Antibody substitutions against a GIY-YIG domain-containing protein

The target was a GIY-YIG domain-containing protein from Pseudomonadota: MSKAASSWFVYMLECKGSRIYTGITVDVEARYAKHCSGQGAAFTRMHKPVRVVAVMPCADRSEASKAEAQLKKLLRPAKLLWAAEWPWVGP

The starting antibody Fv, numbered sequentially along its heavy (H:) and light (L:) chains, was: VH: QVQLVQSGAEVKKPGASVKVSCKASGYTFTSAFMHWVRQAPGQGLEWMGRIYPKSGLTKYAPRLQDRVTMTRDTSTSTVYMELSSLRSEDTAVYYCARGTASSLDYWGQGTTVTVSS VL: DVVMTQSPLSLPVTLGQPASISCKSSQSLLLVFGLYLLNWFQQRPGQSPRRLIYWASNRASGVPDRFSGSGSGTDFTLKISRVEAEDVGVYYCMQSLHVPDTFGQGTRLEIK

Backbone model:
Amino acid sequence: MSKAASSWFVYMLECKGSRIYTGITVDVEARYAKHCSGQGAAFTRMHKPVRVVAVMPCADRSEASKAEAQLKKLLRPAKLLWAAEWPWVGP
Amino acid sequence: QVQLVQSGAEVKKPGASVKVSCKASGYTFTSAFMHWVRQAPGQGLEWMGRIYPKSGLTKYAPRLQDRVTMTRDTSTSTVYMELSSLRSEDTAVYYCARGTASSLDYWGQGTTVTVSS
Amino acid sequence: DVVMTQSPLSLPVTLGQPASISCKSSQSLLLVFGLYLLNWFQQRPGQSPRRLIYWASNRASGVPDRFSGSGSGTDFTLKISRVEAEDVGVYYCMQSLHVPDTFGQGTRLEIK
Repeated sequence: MSKAASSWFVYMLECKGSRIYTGITVDVEARYAKHCSGQGAAFTRMHKPVRVVAVMPCADRSEASKAEAQLKKLLRPAKLLWAAEWPWVGP
Repeated sequence: QVQLVQSGAEVKKPGASVKVSCKASGYTFTSAFMHWVRQAPGQGLEWMGRIYPKSGLTKYAPRLQDRVTMTRDTSTSTVYMELSSLRSEDTAVYYCARGTASSLDYWGQGTTVTVSS
Repeated sequence: DVVMTQSPLSLPVTLGQPASISCKSSQSLLLVFGLYLLNWFQQRPGQSPRRLIYWASNRASGVPDRFSGSGSGTDFTLKISRVEAEDVGVYYCMQSLHVPDTFGQGTRLEIK
């Protein structure tokens, strides 16, 4: 049984229309569920989530915020390479 | 420059436990995953699990999850893999390997664990 | 578990000739948008495995350009354009999209 430590995560979602959404959270599954229910963000209400693609663990919120900001600056090809380094393999 | 140096060979009896260490150098220990992979004599490779040393977060192969524990000590840049309730089929060379969650780039030299009565 | 099937399991090759190893997975290895989490490793006799190819087609640093990887979905190929004596060893494919990570059975390359 794996044991998850309390930490922050940068995550990437695949959304309908070949779109990508990024965010941060302490609980990827709970946050994904909110996106799927329409209670997550305007972007994911307009472009329905397909799945969690990638998750990068961070020590705290400050690290996660900085990493998310850097990820958002990347062009799409570089974002996808980032996703390949941090693939989500499930709970 | 990257080096992964593992502890020495072990001989164990069935039912015992073994704890193999993997000391990392030449990179920032907390910046990469450490995986464990084993190879039984004359056989292929079996992934056992991984640990992210920054957080201690682990993911284990379901077949082994009741018997395997991976830990780290960031002060010595060392990862440990402990396998309990050893059986003869656990006889193998055990490798640590650095990488991302999805790729393994540098491998340790291997640790032979022999389980015999 | 995702089953990785390599063929052939034994590959005798004449020096200087090409070699090709097939790896098929029981499930798609697509992460997203054309990226496949399929890796290739070489294990020379008596040595630890060495990474050759990651993400289906990306050659690892220090790997000669005679090695190339290709494929998509469930079908992947490792090619060696001109086999050299130092290429003797066992080649493994590995998928890392589905837990647990799984390896193919290995392909033993030998010089005939």

All structures and binding effects described here came from computation rather than measurement.

With valine in place of L:Leu31, the binder's hold on the target was predicted to loosen. In the parent, here the starting design, this CDR-L1 leucine packed against target Val53, Ala83 and Ala84 while its backbone hydrogen-bonded to target Arg51. The mutant could not be placed reliably, but the shorter valine probably reached that nonpolar patch less well.

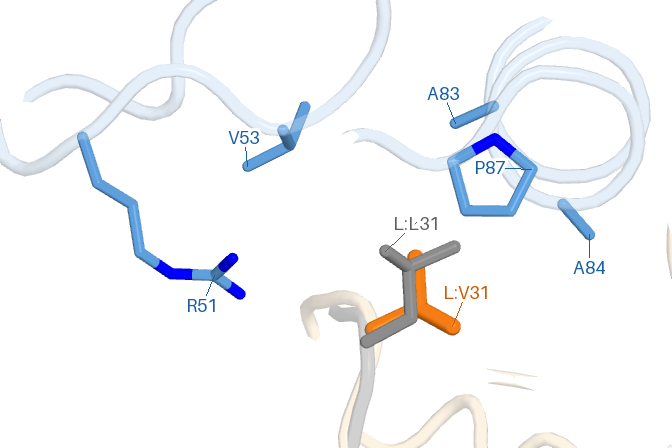
Valine (orange) in place of L:Leu31 (gray), with target Arg51, Val53, Ala83 and Ala84 in blue. Only one of the repeated predictions is pictured each time, with dashes for its possible hydrogen bonds; the text follows the consensus of the predictions, so the two can differ.

Glycine in place of H:Lys54 left the binder about level with the parent in predicted binding. The CDR-H2 lysine had formed a salt bridge with target Glu63, whereas glycine made no lasting contact. The bridge apparently contributed little, as often happens when charges must shed water to pair.

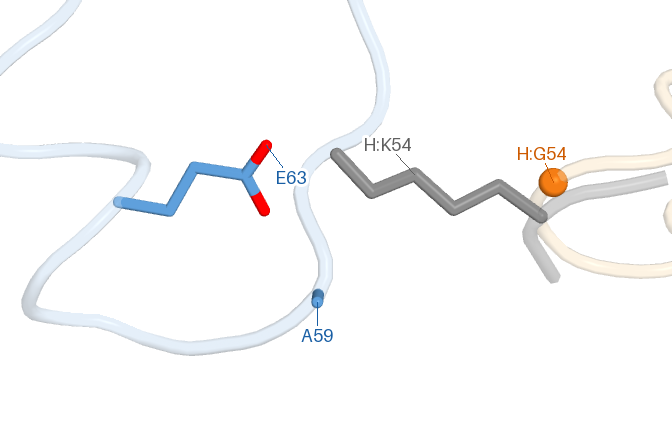
Glycine in place of H:Lys54, with target Ala59 and Glu63.

Lysine in place of L:Val32 severely compromised predicted affinity. The CDR-L1 valine had rested against target Val53, and no dependable pose emerged for the mutant. A long, charged side chain was presumably a poor partner for this hydrophobic contact.

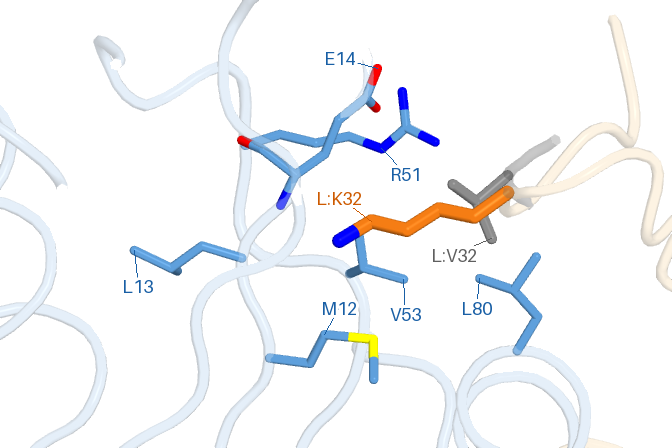
Lysine in place of L:Val32, overlaid on the parent's pose, with target Glu14, Arg51 and Val53.

Compared with the parent, the mutant carrying asparagine in place of H:Lys54 showed essentially no change in computed affinity. A hydrogen bond to target Glu63 replaced the salt bridge. Like glycine, asparagine suggested that this position did not need a charge.

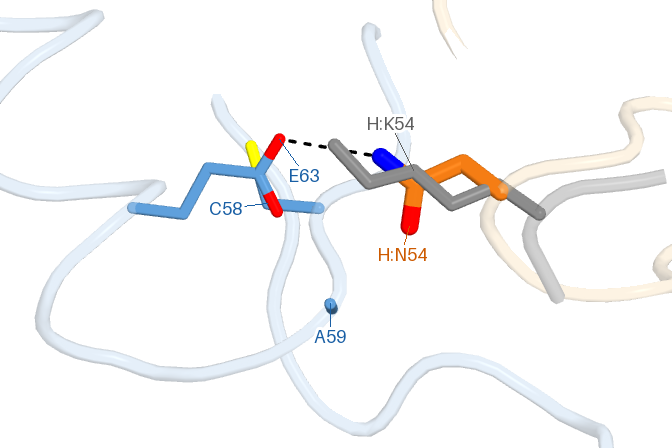
Asparagine in place of H:Lys54, with target Cys58, Ala59 and Glu63.

Glutamine in place of H:Thr58 was expected to make the antibody bind much as before. The backbone of this CDR-H2 threonine had hydrogen-bonded to target Ser2, while glutamine found no steady partner. Chain ends are often mobile, which may explain why a bond near the target's N-terminus was dispensable.

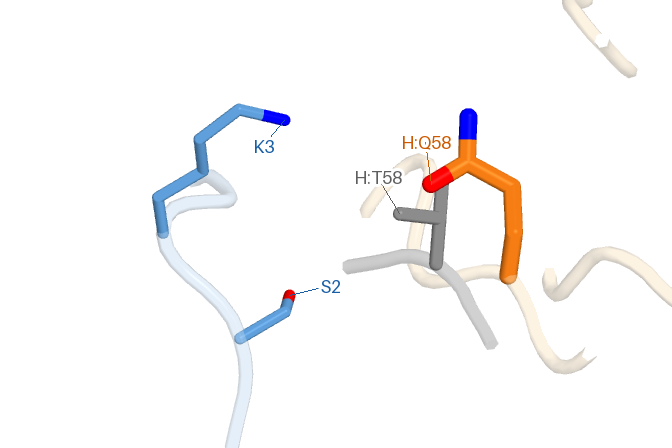
Glutamine in place of H:Thr58, with target Ser2 and Lys3.

With glutamine in place of L:Leu35, the modelled grip on the target stayed about the same. Both residues lay against target Leu80 from CDR-L1. Glutamine's methylene groups could plausibly supply that packing despite its polar tip.

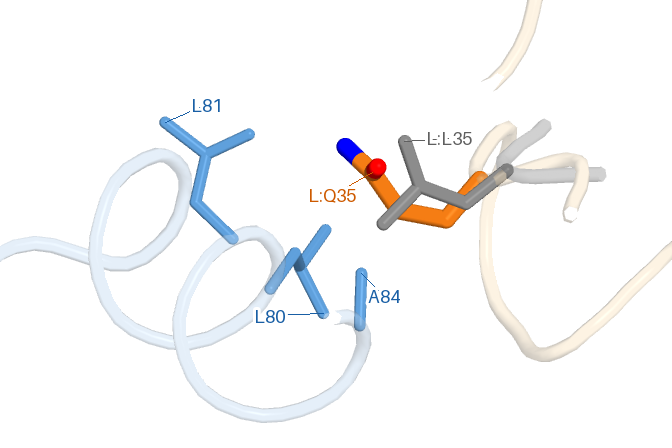
Glutamine in place of L:Leu35, with target Leu80, Leu81 and Ala84.

In terms of predicted binding, phenylalanine in place of H:Ser102 made the mutant far inferior to the parent. This CDR-H3 serine had hydrogen-bonded to the backbone of target Ala84 and touched target Pro87. The mutant's pose was uncertain, but phenylalanine has no side-chain hydrogen-bond donor and was probably too bulky so near the target's backbone.

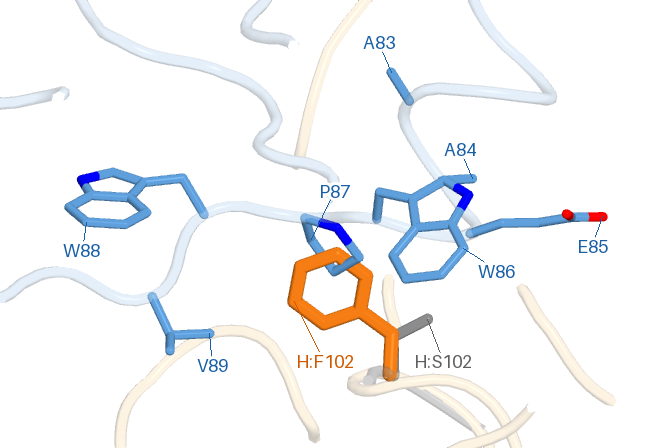
Phenylalanine in place of H:Ser102, overlaid on the parent's pose, with target Ala84, Glu85 and Pro87.

Isoleucine in place of H:Leu57 largely spared computed affinity. The CDR-H2 leucine had packed against target Ala4, and isoleucine kept no consistent contact. Again, the target's N-terminal stretch seemed to offer little.

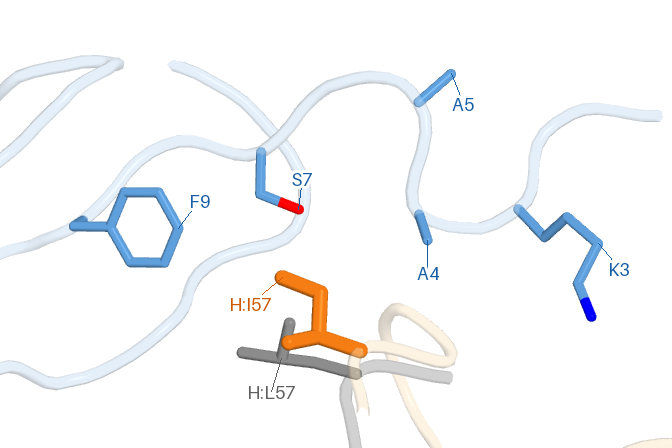
Isoleucine in place of H:Leu57, with target Lys3, Ala4 and Ala5.

Relative to the parent, the mutant with glycine in place of L:Leu31 showed a large loss of predicted affinity. It yielded no trustworthy pose, and glycine had no side chain to offer target Val53, Ala83 and Ala84. The decline from leucine through valine to glycine suggested that nonpolar bulk mattered here, although added loop flexibility may also have hurt.

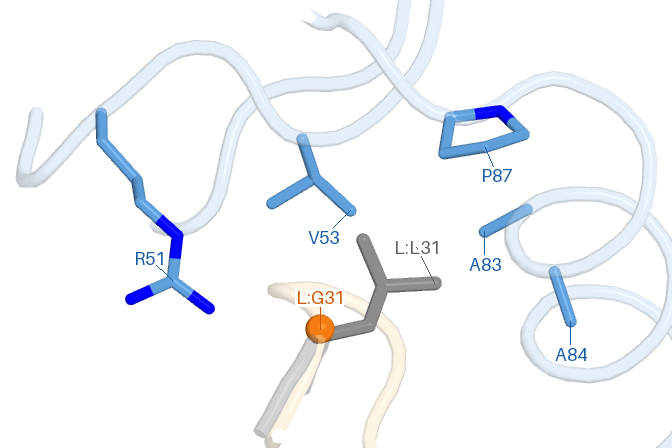
Glycine in place of L:Leu31, overlaid on the parent's pose, with target Val53, Ala83 and Ala84.

Tryptophan in place of H:Ser102 was predicted to make the antibody bind far worse. No bound arrangement could be assigned with confidence. As with phenylalanine, a large ring probably could not fit where serine had met target Ala84 and Pro87.

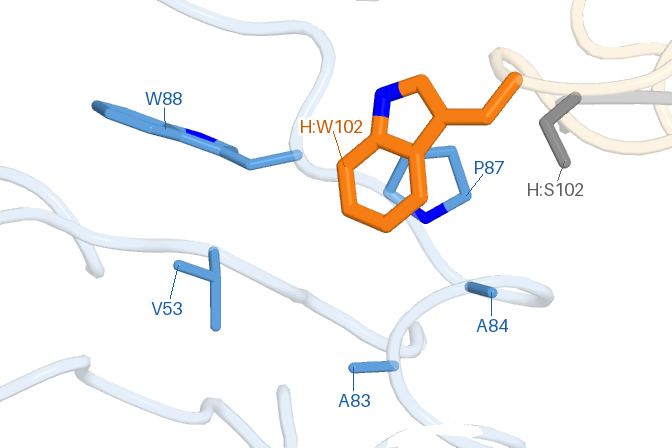
Tryptophan in place of H:Ser102, with target Ala83, Ala84 and Pro87.

With threonine in place of L:Val99, the predicted hold remained roughly unchanged. The CDR-L3 valine had touched target Val89, whereas the similarly shaped but more polar threonine made no stable contact. H:Lys59 also lost its hydrogen bonds to the backbone of target Gly90 and Pro91. However, L:Leu97 now packed against target Val89, perhaps compensating.

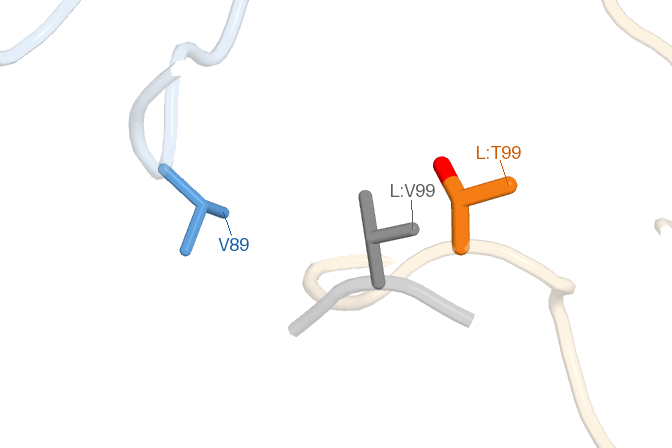
Threonine in place of L:Val99, with target Val89.

Arginine in place of H:Lys59 put the mutant on a par with the parent in modelled binding. The CDR-H2 lysine had leaned on target Val89 and hydrogen-bonded to the backbone of target Gly90 and Pro91. Arginine's guanidinium, a versatile donor, kept those bonds and traded the packing for a bond to the backbone of target Val89, apparently an even exchange.

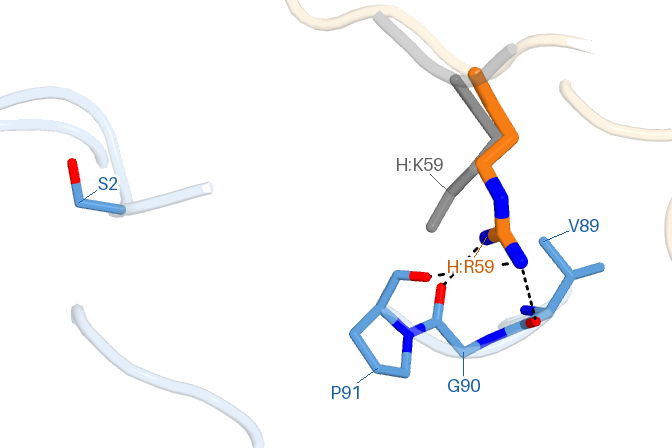
Arginine in place of H:Lys59, with target Val89, Gly90 and Pro91.

Histidine in place of L:Phe33 sharply reduced computed affinity. This CDR-L1 phenylalanine had nestled among target Glu14, Ser18, Ile20, Arg76 and Leu80. The mutant's placement was unresolved, but a smaller, more polar ring likely matched the nonpolar parts of that pocket poorly.

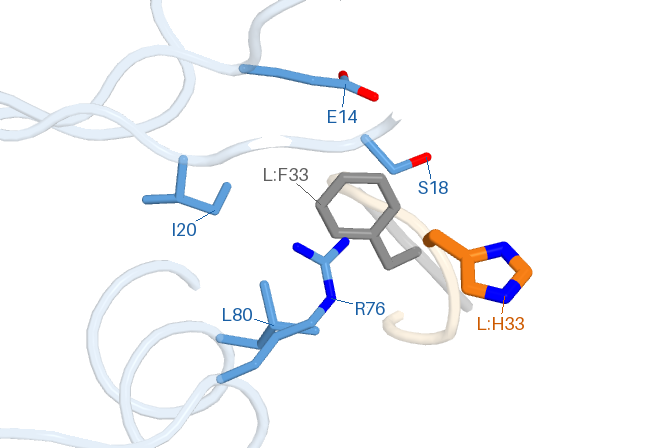
Histidine in place of L:Phe33, with target Glu14, Ser18, Ile20, Arg76 and Leu80.

Against the parent, still the starting design, the mutant carrying isoleucine in place of H:Phe33 showed a large gain in predicted affinity. Both residues packed against target Trp86 from CDR-H1, but the binder shifted. H:Arg50 gained a hydrogen bond to the backbone of target Glu85, the H:Ala101 backbone bonded to that same residue, and H:Leu57 reached target Trp86. Meanwhile H:Tyr52 left target Pro57, H:Lys54 lost its bridge to target Glu63, and H:Lys59 lost its bond to target Gly90. The smaller hydrophobic side chain may have let the heavy chain settle better around target Glu85 and Trp86. This mutant became the parent.

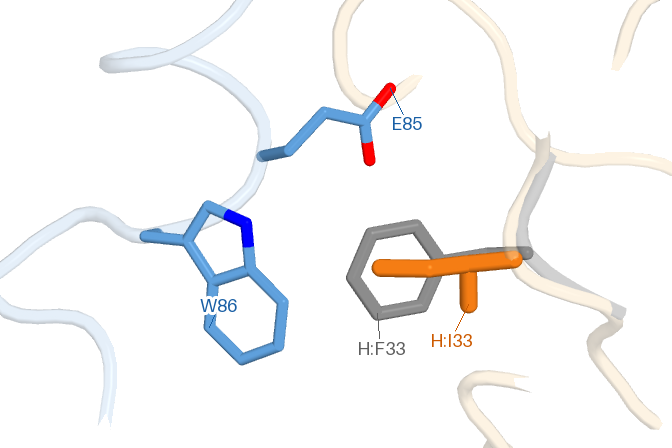
Isoleucine in place of H:Phe33, with the old binder overlaid on the new pose beside target Glu85 and Trp86.

Isoleucine in place of L:Val32 was expected to make the antibody bind worse than the new parent. Either residue contacted target Glu14 and Val53. Elsewhere, however, H:Arg50 lost its bond to target Glu85, H:Leu57 left target Trp86, and L:Leu97 left target Pro87. The extra carbon may have nudged the binder out of a close fit.

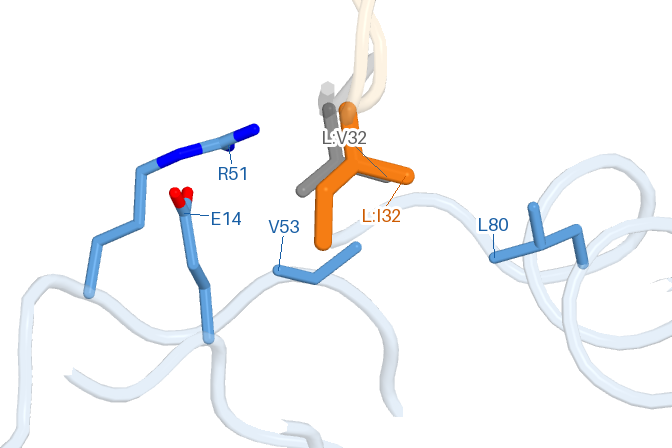
Isoleucine in place of L:Val32, with target Glu14 and Val53.

With arginine in place of L:Phe33, the modelled hold loosened greatly. The pose moved, and arginine only grazed target Glu14 and Ser18, giving up phenylalanine's packing against target Ile20, Arg76 and Leu80. Together with histidine, this suggested a need for a hydrophobic ring, and repulsion from target Arg76 may have added to the cost.

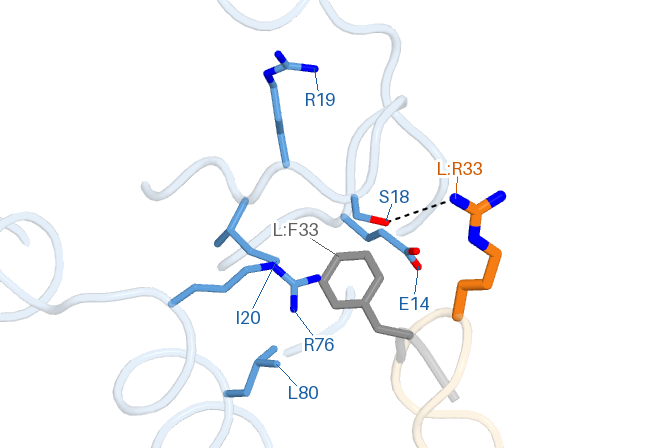
Arginine in place of L:Phe33, with target Glu14, Ser18, Ile20, Arg76 and Leu80.

For predicted binding, asparagine in place of H:Ser102 left the mutant comparable to the parent. Like serine, it hydrogen-bonded to the backbone of target Ala84 and, through its own backbone, to target Glu85. Packing on target Ala84 disappeared, as did that of L:Trp55 on target Leu80, while H:Ile33 met target Glu85 and H:Ala101 met target Leu81. Unlike the aromatic rings, a compact polar side chain seemed to fit, though it was not carried forward.

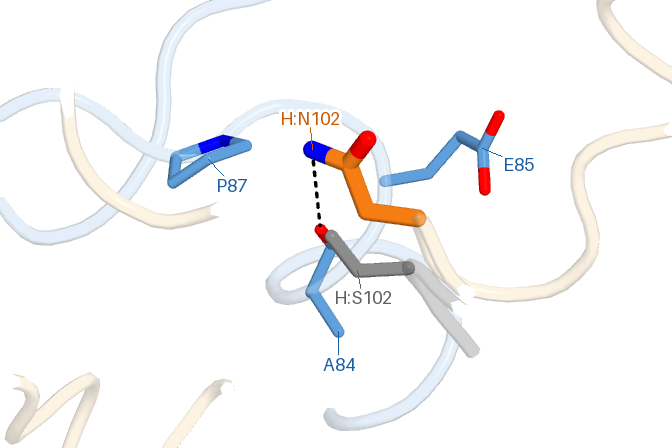
Asparagine in place of H:Ser102, with target Ala84, Glu85 and Pro87.

Glycine in place of H:Ala101 boosted predicted affinity, and the substitution was kept. This CDR-H3 position retained its backbone hydrogen bond to target Glu85, while H:Ser102 stopped packing against target Ala84 and L:Trp55 against target Leu80. These contacts did not explain the gain, although glycine's backbone freedom may have eased strain in the loop.

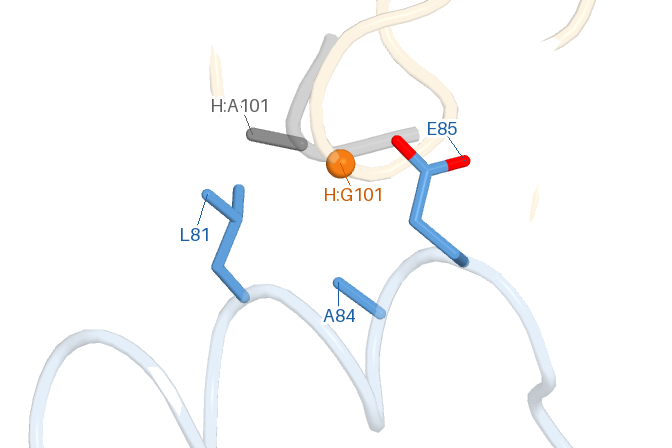
Glycine in place of H:Ala101, with target Leu81, Ala84 and Glu85.

The best design combined isoleucine in place of H:Phe33 with glycine in place of H:Ala101. Its interface was modelled with confidence, and it was predicted to bind far better than the starting design: VH: QVQLVQSGAEVKKPGASVKVSCKASGYTFTSAIMHWVRQAPGQGLEWMGRIYPKSGLTKYAPRLQDRVTMTRDTSTSTVYMELSSLRSEDTAVYYCARGTGSSLDYWGQGTTVTVSS VL: DVVMTQSPLSLPVTLGQPASISCKSSQSLLLVFGLYLLNWFQQRPGQSPRRLIYWASNRASGVPDRFSGSGSGTDFTLKISRVEAEDVGVYYCMQSLHVPDTFGQGTRLEIK

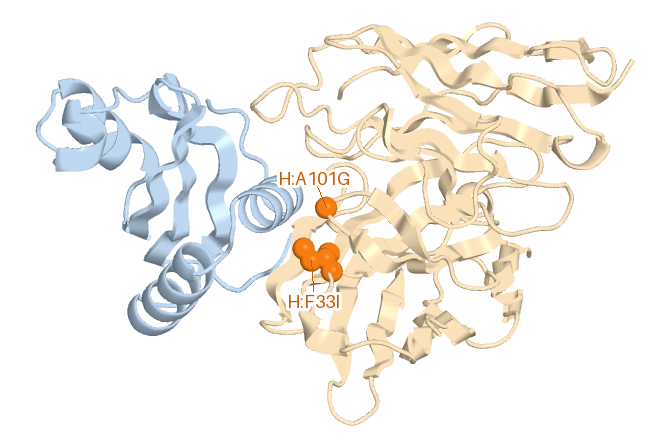
The final complex, with the target pale blue, the binder pale orange and the substitutions H:Ile33 and H:Gly101 as orange spheres.

Overall, the predictions favored a closely fitted hydrophobic CDR-L1: L:Leu31 against target Ala83, Ala84 and Pro87, L:Val32 against target Glu14 and Val53, and L:Phe33 among target Ile20, Arg76 and Leu80. In the heavy chain they favored aliphatic H:Ile33 on target Trp86, joined by H:Tyr52 and H:Leu57, with H:Arg50 and the H:Gly101 backbone bonding to target Glu85. A small hydrogen-bond donor, H:Ser102 or asparagine, suited the backbone of target Ala84. The substitutions tried at H:Lys54, H:Leu57, H:Thr58, H:Lys59, L:Leu35 and L:Val99 mattered little, though all preceded the shift in the parent's pose. The predictions argued against shortening L:Leu31, enlarging or charging L:Val32, making L:Phe33 polar or charged, and putting a bulky ring in place of H:Ser102.